The binder covers a stretch of β-sheet on the acyl-coenzyme A thioesterase THEM4 from an unclassified Opitutaceae bacterium, taking in an exposed strand edge, a row of charged side chains and a neighboring hydrophobic patch. The binder is a minibinder of 76 residues. All structures and effects described here come from computer prediction, and none has been checked by experiment.

Target sequence: MTSIIRDIRMATHITIAATEQTRKSLQSQFHSHCHACGMPGSGGLDLHFVTDSDGNVATDWFCPGNCQSYEGILHGGVIATLLDSAMVHALFARGIVAHTAELRVRYRRPVRIENSVRVTACTQSHTGPLHLTSATLIQDGVPCATARAKFMAVPSSAALPEGLF

Starting binder: LEKEFEEIKQRLLKAVEKAKKRGDEKAYEIAMEALEVLEQFFSDEGYDDDGDSVVEKNPYTEKMLLNYLKEQLKKV

Predicted starting complex, target first:
């Protein structure tokens, strides 16, 4: 406890290191049945994120035809899900479990199904339990959607899975 | 509810004044941070453009905020 708190204060200068190991651990613990990033074959989106050395997360994802809205176009709700999931994983990489408080998405260009996208996200800042994040969805080298979100971190001592329902 | 947040805001403001009078630096920082969280949570600042953004708000996280603020008030 004491060393963790001291590391957090030191990391306002050198941000708490984001790690792929931490991200995978929290995803497995809290999001194993998530529609976006849950276990393969569950009927969800099957997203696979990786954490880079700068603490950003990214995924490359093939947009299946069953995710279309208008003919040939990826559903705007799926785009929002991709962006939200990426920002959750940016927080996971830093050891933060949080609930989305607010999601703002800007749709700039249509996204084509049967083609791949790259989705990236990072943390921006935080004050107490409030974390600010951003994400971008890119297709063919062009940003097609962007997001910013507010997340409320769950207290570290909380027994999150128990009693939620 | 909006009334509960306003009540807690006033209690935090009073906690700031109390901390200043007694020189309690830790209580001051706790109360000020809580006020900042409350303000940022409801802020529309930094959201850019016009009408193309979709905003979804989550009432569950408002309860989380309320609980956080109540816990911080206990410390001051």
């Amino acid at each position: 406890m004491t060393s963790i708190i001291r590391d957090i204060r030191m990391a306002t200068h050198i941000t708490i290191a984001a790690t792929e190991q931490t991200r995978k651990s929290l995803q497995s613990q809290f999001h194993s049945h998530c529609h976006a990033c849950g276990m393969p074959g569950s009927g969800g989106l099957d997203l696979h994120f990786v954490t880079d050395s700068d603490g950003n997360v990214a995924t490359d994802w093939f947009c299946p035809g069953n995710c279309q809205s208008y003919e040939g176009i990826l559903h705007g709700g799926v785009i929002a899900t991709l962006l939200d999931s990426a920002m959750v994983h940016a927080l996971f990489a830093r050891g933060i479990v949080a609930h989305t408080a607010e999601l703002r998405v800007r749709y700039r260009r249509p996204v084509r199904i049967e083609n791949s996208v790259r989705v990236t996200a990072c943390t921006q800042s935080h004050t107490g339990p409030l974390h600010l994040t951003s994400a971008t969805l890119i297709q063919d080298g062009v940003p097609c959607a962007t997001a910013r979100a507010k997340f409320m971190a769950v207290p570290s001592s909380a027994a999150l899975p128990e009693g939620l329902f | 509810l909006e009334k509960e947040f306003e009540e807690i805001k006033q209690r935090l403001l009073k906690a700031v004044e109390k901390a200043k009078k007694r020189g309690d630096e830790k209580a001051y920082e706790i109360a000020m941070e809580a006020l900042e969280v409350l303000e940022q949570f409801f802020s529309d600042e930094g959201y850019d453009d016009d009408g193309d953004s979709v905003v979804e708000k989550n009432p569950y996280t408002e309860k989380m905020l309320l609980n956080y603020l109540k816990e911080q008030l206990k410390k001051v």

At the outset, the binder's short strand pairs with the target's sheet, Val54, Glu56 and Asn58 making backbone hydrogen bonds to target Val105, Leu103 and Ala101. Its second helix lies against target Thr127 and Pro129, the following loop crosses Arg104, Arg148 and Lys150, and its third helix covers His99 and Met152. Each mutant is made from, and compared with, the best design so far, which I call the incumbent. Replacements always refer to the binder.

The first mutant combines V37M, Y47F and Y60A. Val37 rests on target Thr127 and Pro129, Tyr47 on Arg104, Arg148 and Lys150, and Tyr60 on His99 and Leu164. Predicted binding is essentially unchanged, so the starting design stays. Met37 reaches further, to target Leu130 and Met152, and binder Glu33 meets Thr127, while Phe47 gives up Lys150 and Ala60 has no lasting contact. Gains and losses may cancel.

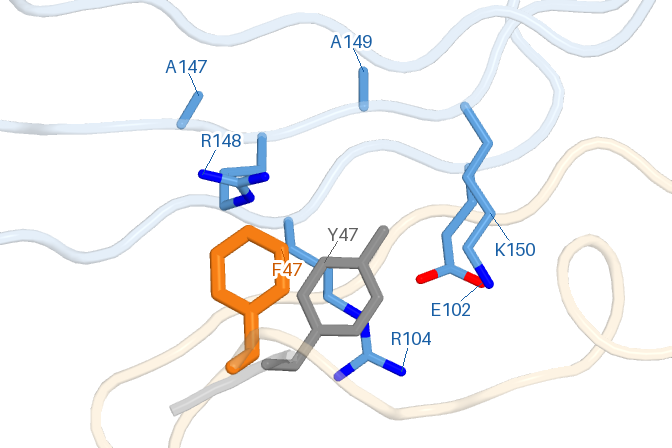
Y47F among target Glu102, Arg104, Arg148 and Lys150, with the old side chain gray, the new one orange and the target's residues blue. Dashes in these pictures mark polar contacts in a single prediction; only those that persist from model to model count as bonds in the text.

D44A takes the carboxylate off a loop residue that forms a salt bridge with target Arg104 but also lies near the like charge of Glu102. The replacement is predicted to weaken binding and is dropped. The binder can no longer be placed with confidence, which suggests that the attraction to the arginine outweighs any repulsion from the glutamate.

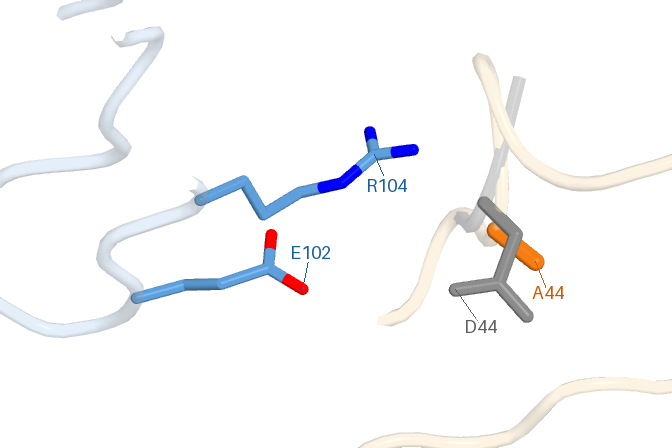
D44A beside target Glu102 and Arg104.

Next come Q40S and Y47Q. Gln40 hydrogen-bonds to target Thr127 and, through a backbone interaction, to Lys150, while Tyr47 lies across Arg104, Arg148 and Lys150. The modelled interface is about as good as before, and the incumbent stands. Ser40 keeps only the backbone bond, and Gln47 just grazes Arg104. Apparently neither original side chain is essential at this stage.

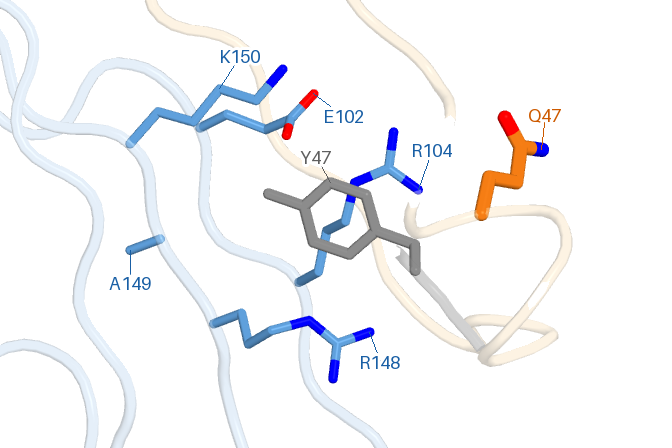
Y47Q near target Arg104, Arg148 and Lys150.

E36A, F42V and Y47F alter a glutamate lying against target Thr127, a phenylalanine that only brushes Lys150, and the same loop tyrosine. This mutant is predicted to bind more weakly and is set aside. Its position on the target is too uncertain to read contacts from. Y47F was tolerated earlier in other company, so suspicion leans toward the two shortened side chains in the helix, though neither is tested alone.

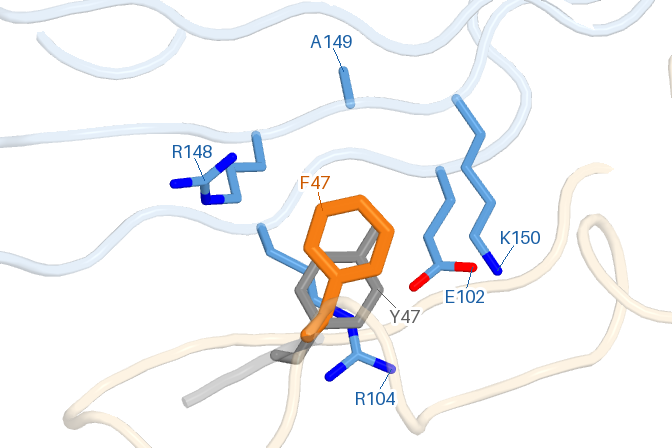
Y47F with target Glu102, Arg104, Arg148 and Lys150.

L65F puts an aromatic ring where a leucine of the third helix packs against target Met152. The modelled interface deteriorates, and the leucine stays. No reliable arrangement of the complex emerges. Binder Phe41, Thr61 and Met64 also crowd around that methionine, so there may be no room for a larger, stiffer side chain.

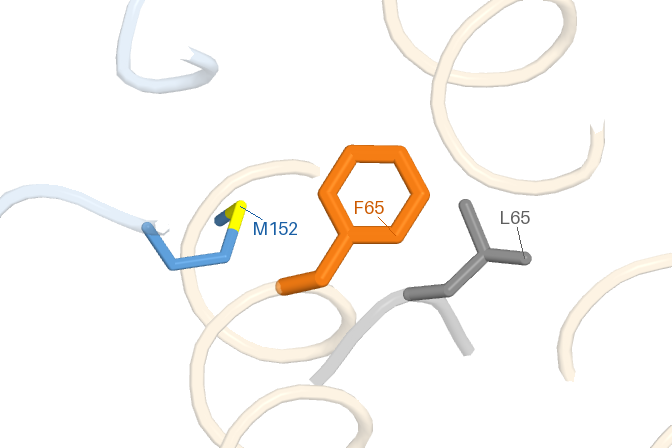
L65F next to target Met152.

V54T exchanges a methyl group for a hydroxyl on the strand residue whose backbone pairs with target Val105. Predicted binding weakens, and the mutant is discarded. The model is unsure where this binder sits. Threonine has valine's shape and suits a strand well, so the likelier problem is a polar group in a spot that prefers hydrocarbon.

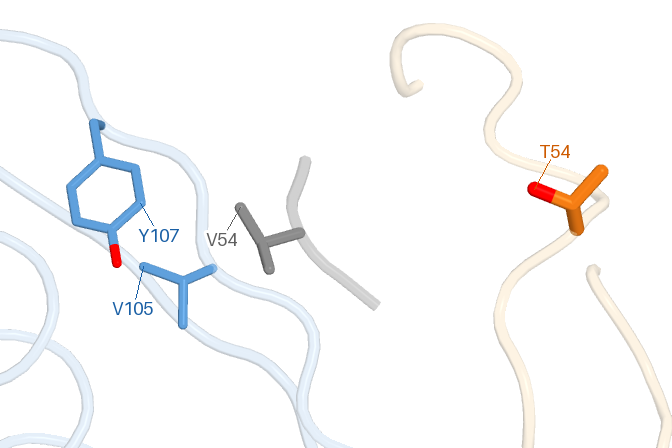
V54T, laid onto the earlier design's pose, with target Val105 and Tyr107.

With M64F, the residue replaced is a methionine touching target His99, Met152 and Val154. The mutant is predicted to bind about as tightly as the incumbent and is not adopted. The ring keeps those partners and adds Pro161 and Leu164, while binder Asn58 settles against target Thr100 and binder Lys63 bonds to the backbone of Gly163. The site evidently has room for a ring, but the contacts do not explain why the added packing brings no gain.

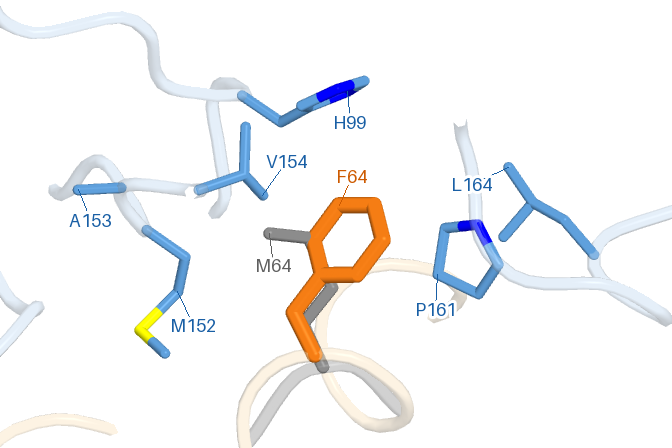
M64F among target His99, Met152, Val154, Pro161 and Leu164.

V37L and Y60F change the valine on target Thr127 and Pro129 and the tyrosine on His99 and Leu164. Together they are predicted to weaken binding, and neither is kept. The binding mode becomes uncertain. Methionine at 37 and alanine at 60 were tolerated earlier, so size alone is a poor explanation. Leucine's branching might fit badly, but the two effects cannot be separated.

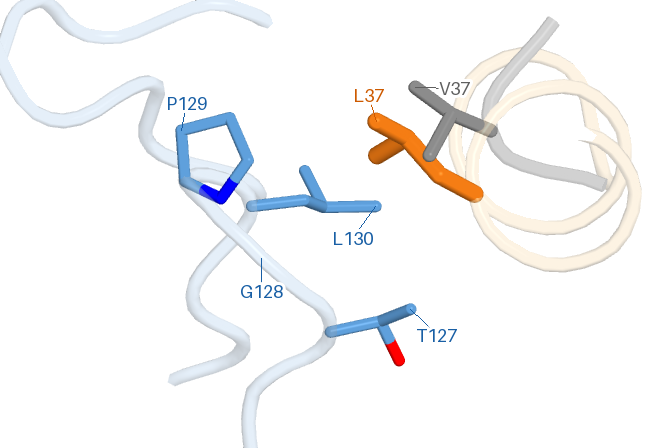
V37L beside target Thr127, Gly128, Pro129 and Leu130.

S53A and N67W involve a loop serine that scarcely reaches target Val105 and a third-helix asparagine with no consistent partner. The pair is predicted to strengthen binding, and this mutant becomes the incumbent. Ala53 packs against target Arg106, and Trp67 lies on Pro155 and Pro161. Proline rings stack well against aromatic faces, making the tryptophan a plausible contributor, although the alanine may share the credit.

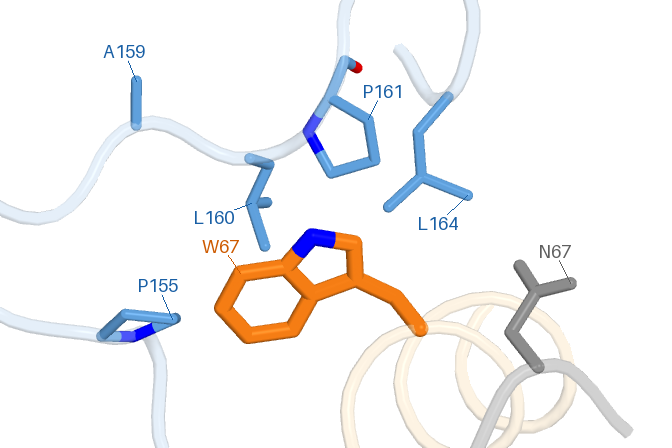
N67W with target Pro155, Leu160, Pro161 and Leu164.

The next mutant carries E33F and D50R. In the incumbent, Glu33 lightly touches target Thr127 and Gly128, and Asp50 makes a salt bridge with Arg106. It is predicted to bind more weakly, so both replacements are dropped. Phe33 does pack on Thr127 and Gly128, but Arg50 finds no stable partner, and the backbone bond between binder Val54 and target Val105 disappears. Reversing the charge near Arg106 may loosen this end of the strand.

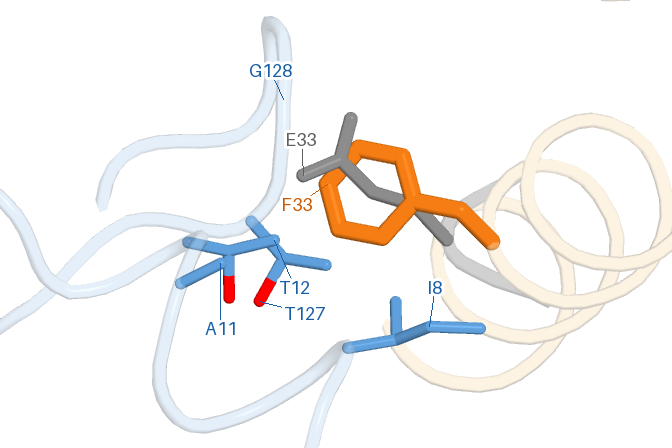
E33F near target Ile8, Thr12, Thr127 and Gly128.

Y60Q replaces a tyrosine that by now makes only glancing contact with target Leu164. The modelled interface improves, and the glutamine is carried forward. It touches Leu164 just as lightly. Elsewhere, binder Asp49 gains a salt bridge with target Arg106, while binder Lys57 loses its bridge to Glu102. The gain belongs to this one replacement, but the local contacts do not account for it, and a small shift of the whole binder may be involved.

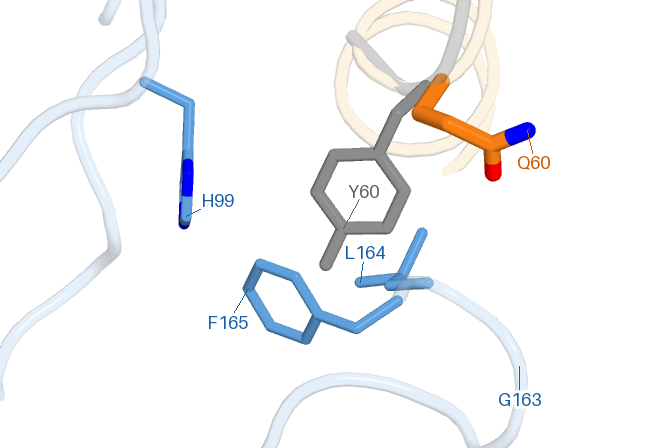
Y60Q with target His99, Gly163, Leu164 and Phe165.

E36I and E56I both turn glutamates into isoleucines. Glu36 lies against target Thr127, and Glu56 pairs through its backbone with Leu103. The mutant is predicted to bind more tightly and takes over as incumbent. Both contacts persist, and binder Trp67 loses a contact with target Leu160. Since no new partner appears, the benefit may come from having less charge to bury, or from isoleucine's preference for strands at position 56.

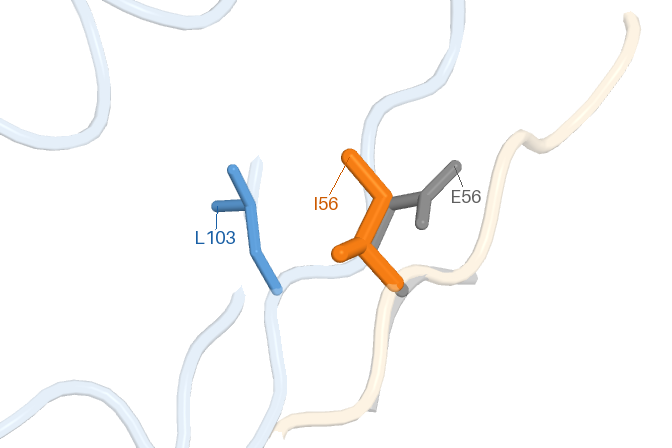
E56I beside target Leu103, with the old binder laid onto the new pose.

M32L, Q40E and Y47F follow. Met32 has no regular partner, Gln40 still bonds to target Thr127 and Lys150, and Tyr47 now packs only on Arg148. The combination leaves predicted binding much as it was and is not kept. Leu32 meets target Met1, and Phe47 spreads across Arg104, Arg148 and Lys150. However, Glu40 lacks the bond to Thr127, and binder Asp49 no longer packs on Arg106, so this again looks like an even trade.

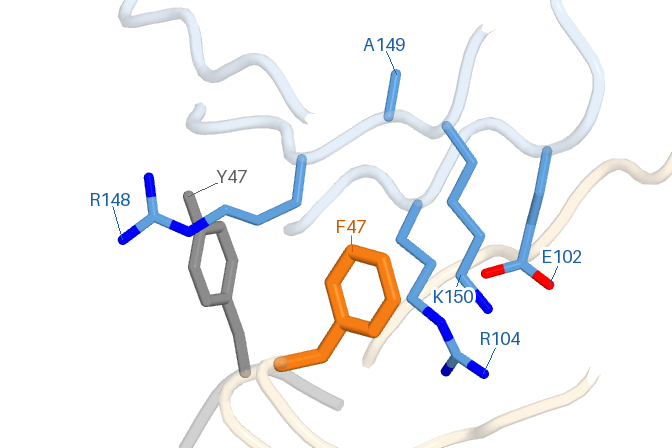
Y47F among target Arg104, Arg148 and Lys150, with the old binder laid onto the new pose.

Another mutant combines E29K, Q40E and G46V. Neither Glu29 nor Gly46 touches the target consistently, and Gln40 has its bonds to Thr127 and Lys150. These replacements are predicted to strengthen binding, and all three enter the incumbent. This time Glu40 keeps both bonds and adds a salt bridge to target Arg9. Val46 packs on Leu132, and Lys29 just reaches Ile8. Binder Tyr28, Ile36 and Tyr47 pick up target Ile4, Ile5 and Ala149, respectively, though the packing of binder Asp49 on Arg106 is lost. Closer engagement of the target's N-terminal helix and the new hydrophobic contact in the loop probably help. Q40E brought no gain in the previous combination, so its value may depend on the accompanying changes.

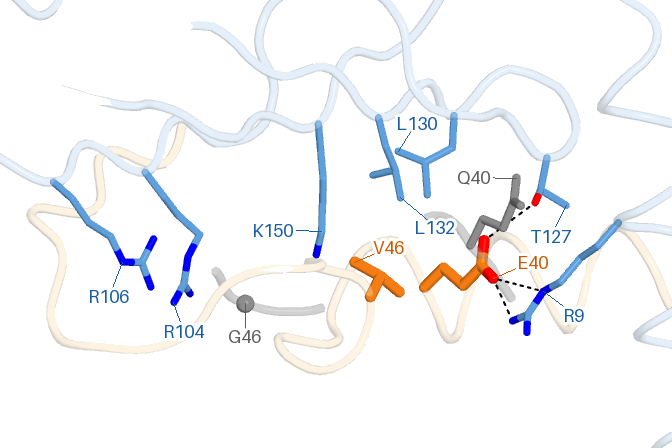
Q40E and G46V with target Arg9, Thr127, Leu132 and Lys150.

V46P and D52G both fall in the loop, where Val46 sits on target Leu132 and Asp52 is marginally in touch with Arg106. The modelled interface deteriorates sharply, and the incumbent remains. Pro46 makes no lasting contact, Gly52 only skims target Val105 and Arg106, and binder Tyr47 loses Glu102 and Ala149. New contacts from binder Asn58 to target Thr100 and from Trp67 to Leu160 do not compensate. Proline restricts a backbone and glycine frees it, so either could have reshaped the loop.

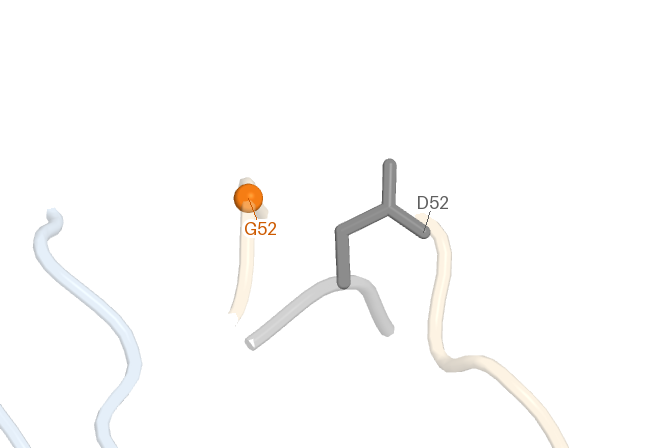
D52G, with the old binder laid onto the new pose and no target residue close enough to be drawn.

Y47W and W67L enlarge one aromatic residue and remove another. Tyr47 now hydrogen-bonds to target Glu102 and packs against it, Arg104, Arg148, Ala149 and Lys150, while Trp67 covers Pro155 and Pro161. The mutant is predicted to bind more weakly and is not retained. Trp47 holds only the arginines, and Leu67 only Pro161. Binder Asp49 regains target Arg106, but Glu40, Val46 and Asp48 lose their contacts with target Thr127, Leu132 and Gln124, respectively. The bulkier ring may displace the loop while the leucine covers less of the proline surface, and either could explain the decline.

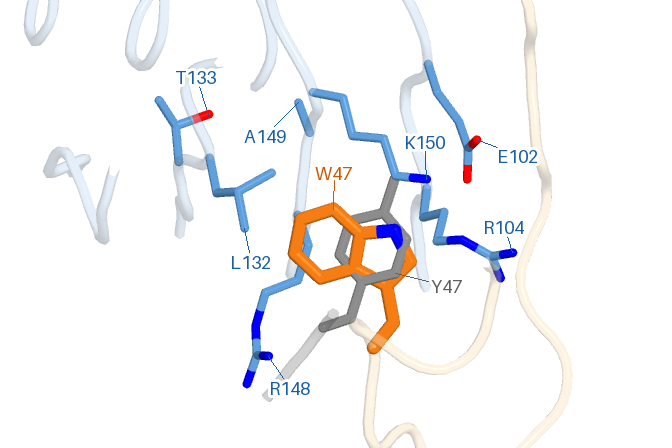
Y47W among target Glu102, Arg104, Leu132, Arg148 and Lys150.

The best design overall therefore carries E29K, E36I, Q40E, G46V, S53A, E56I, Y60Q and N67W. It is predicted to bind far more tightly than the starting binder, and its interface is modelled with confidence.

Final binder: LEKEFEEIKQRLLKAVEKAKKRGDEKAYKIAMEALIVLEEFFSDEVYDDDGDAVVIKNPQTEKMLLWYLKEQLKKV

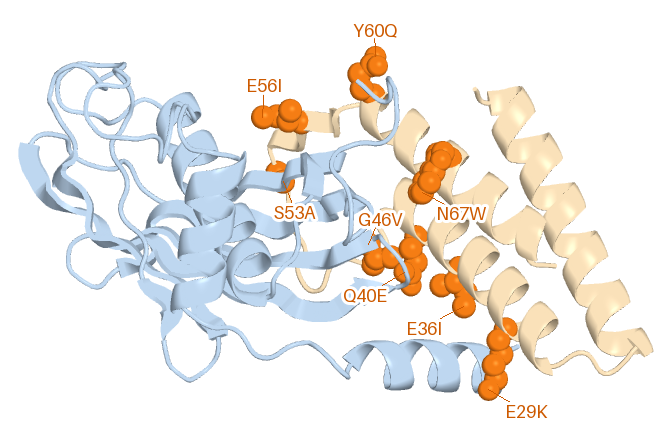
The final complex, with the target pale blue, the binder pale orange and the side chains that differ from the start as orange spheres.

For this target, the predictions favor a binder strand paired with target Ala101, Leu103 and Val105, with β-branched hydrophobic residues at binder positions 54 and 56. The loop before it does best with acids at 44 and 48 to 50, facing target Arg104, Arg148 and Arg106. It also suits valine at 46 on Leu132, a small alanine at 53, and tyrosine at 47, although that position tolerated phenylalanine and glutamine in earlier backgrounds.

Around target Met152, the favored arrangement is close hydrophobic packing from binder Phe41, Met64 and Leu65, with glutamine at 60 and a broad aromatic face at 67 against target Pro155 and Pro161. On the second helix, isoleucine at 36 and glutamate at 40 link the target's Thr127 to its N-terminal helix. Several of these preferences rest on replacements made together, so their individual worth is uncertain.

The predictions argue most directly against removing the acid at 44, adding a hydroxyl at 54 or placing phenylalanine at 65. With less certainty about the individual culprit, they also disfavor a positive charge at 50, proline at 46 with glycine at 52, and tryptophan at 47 with leucine at 67.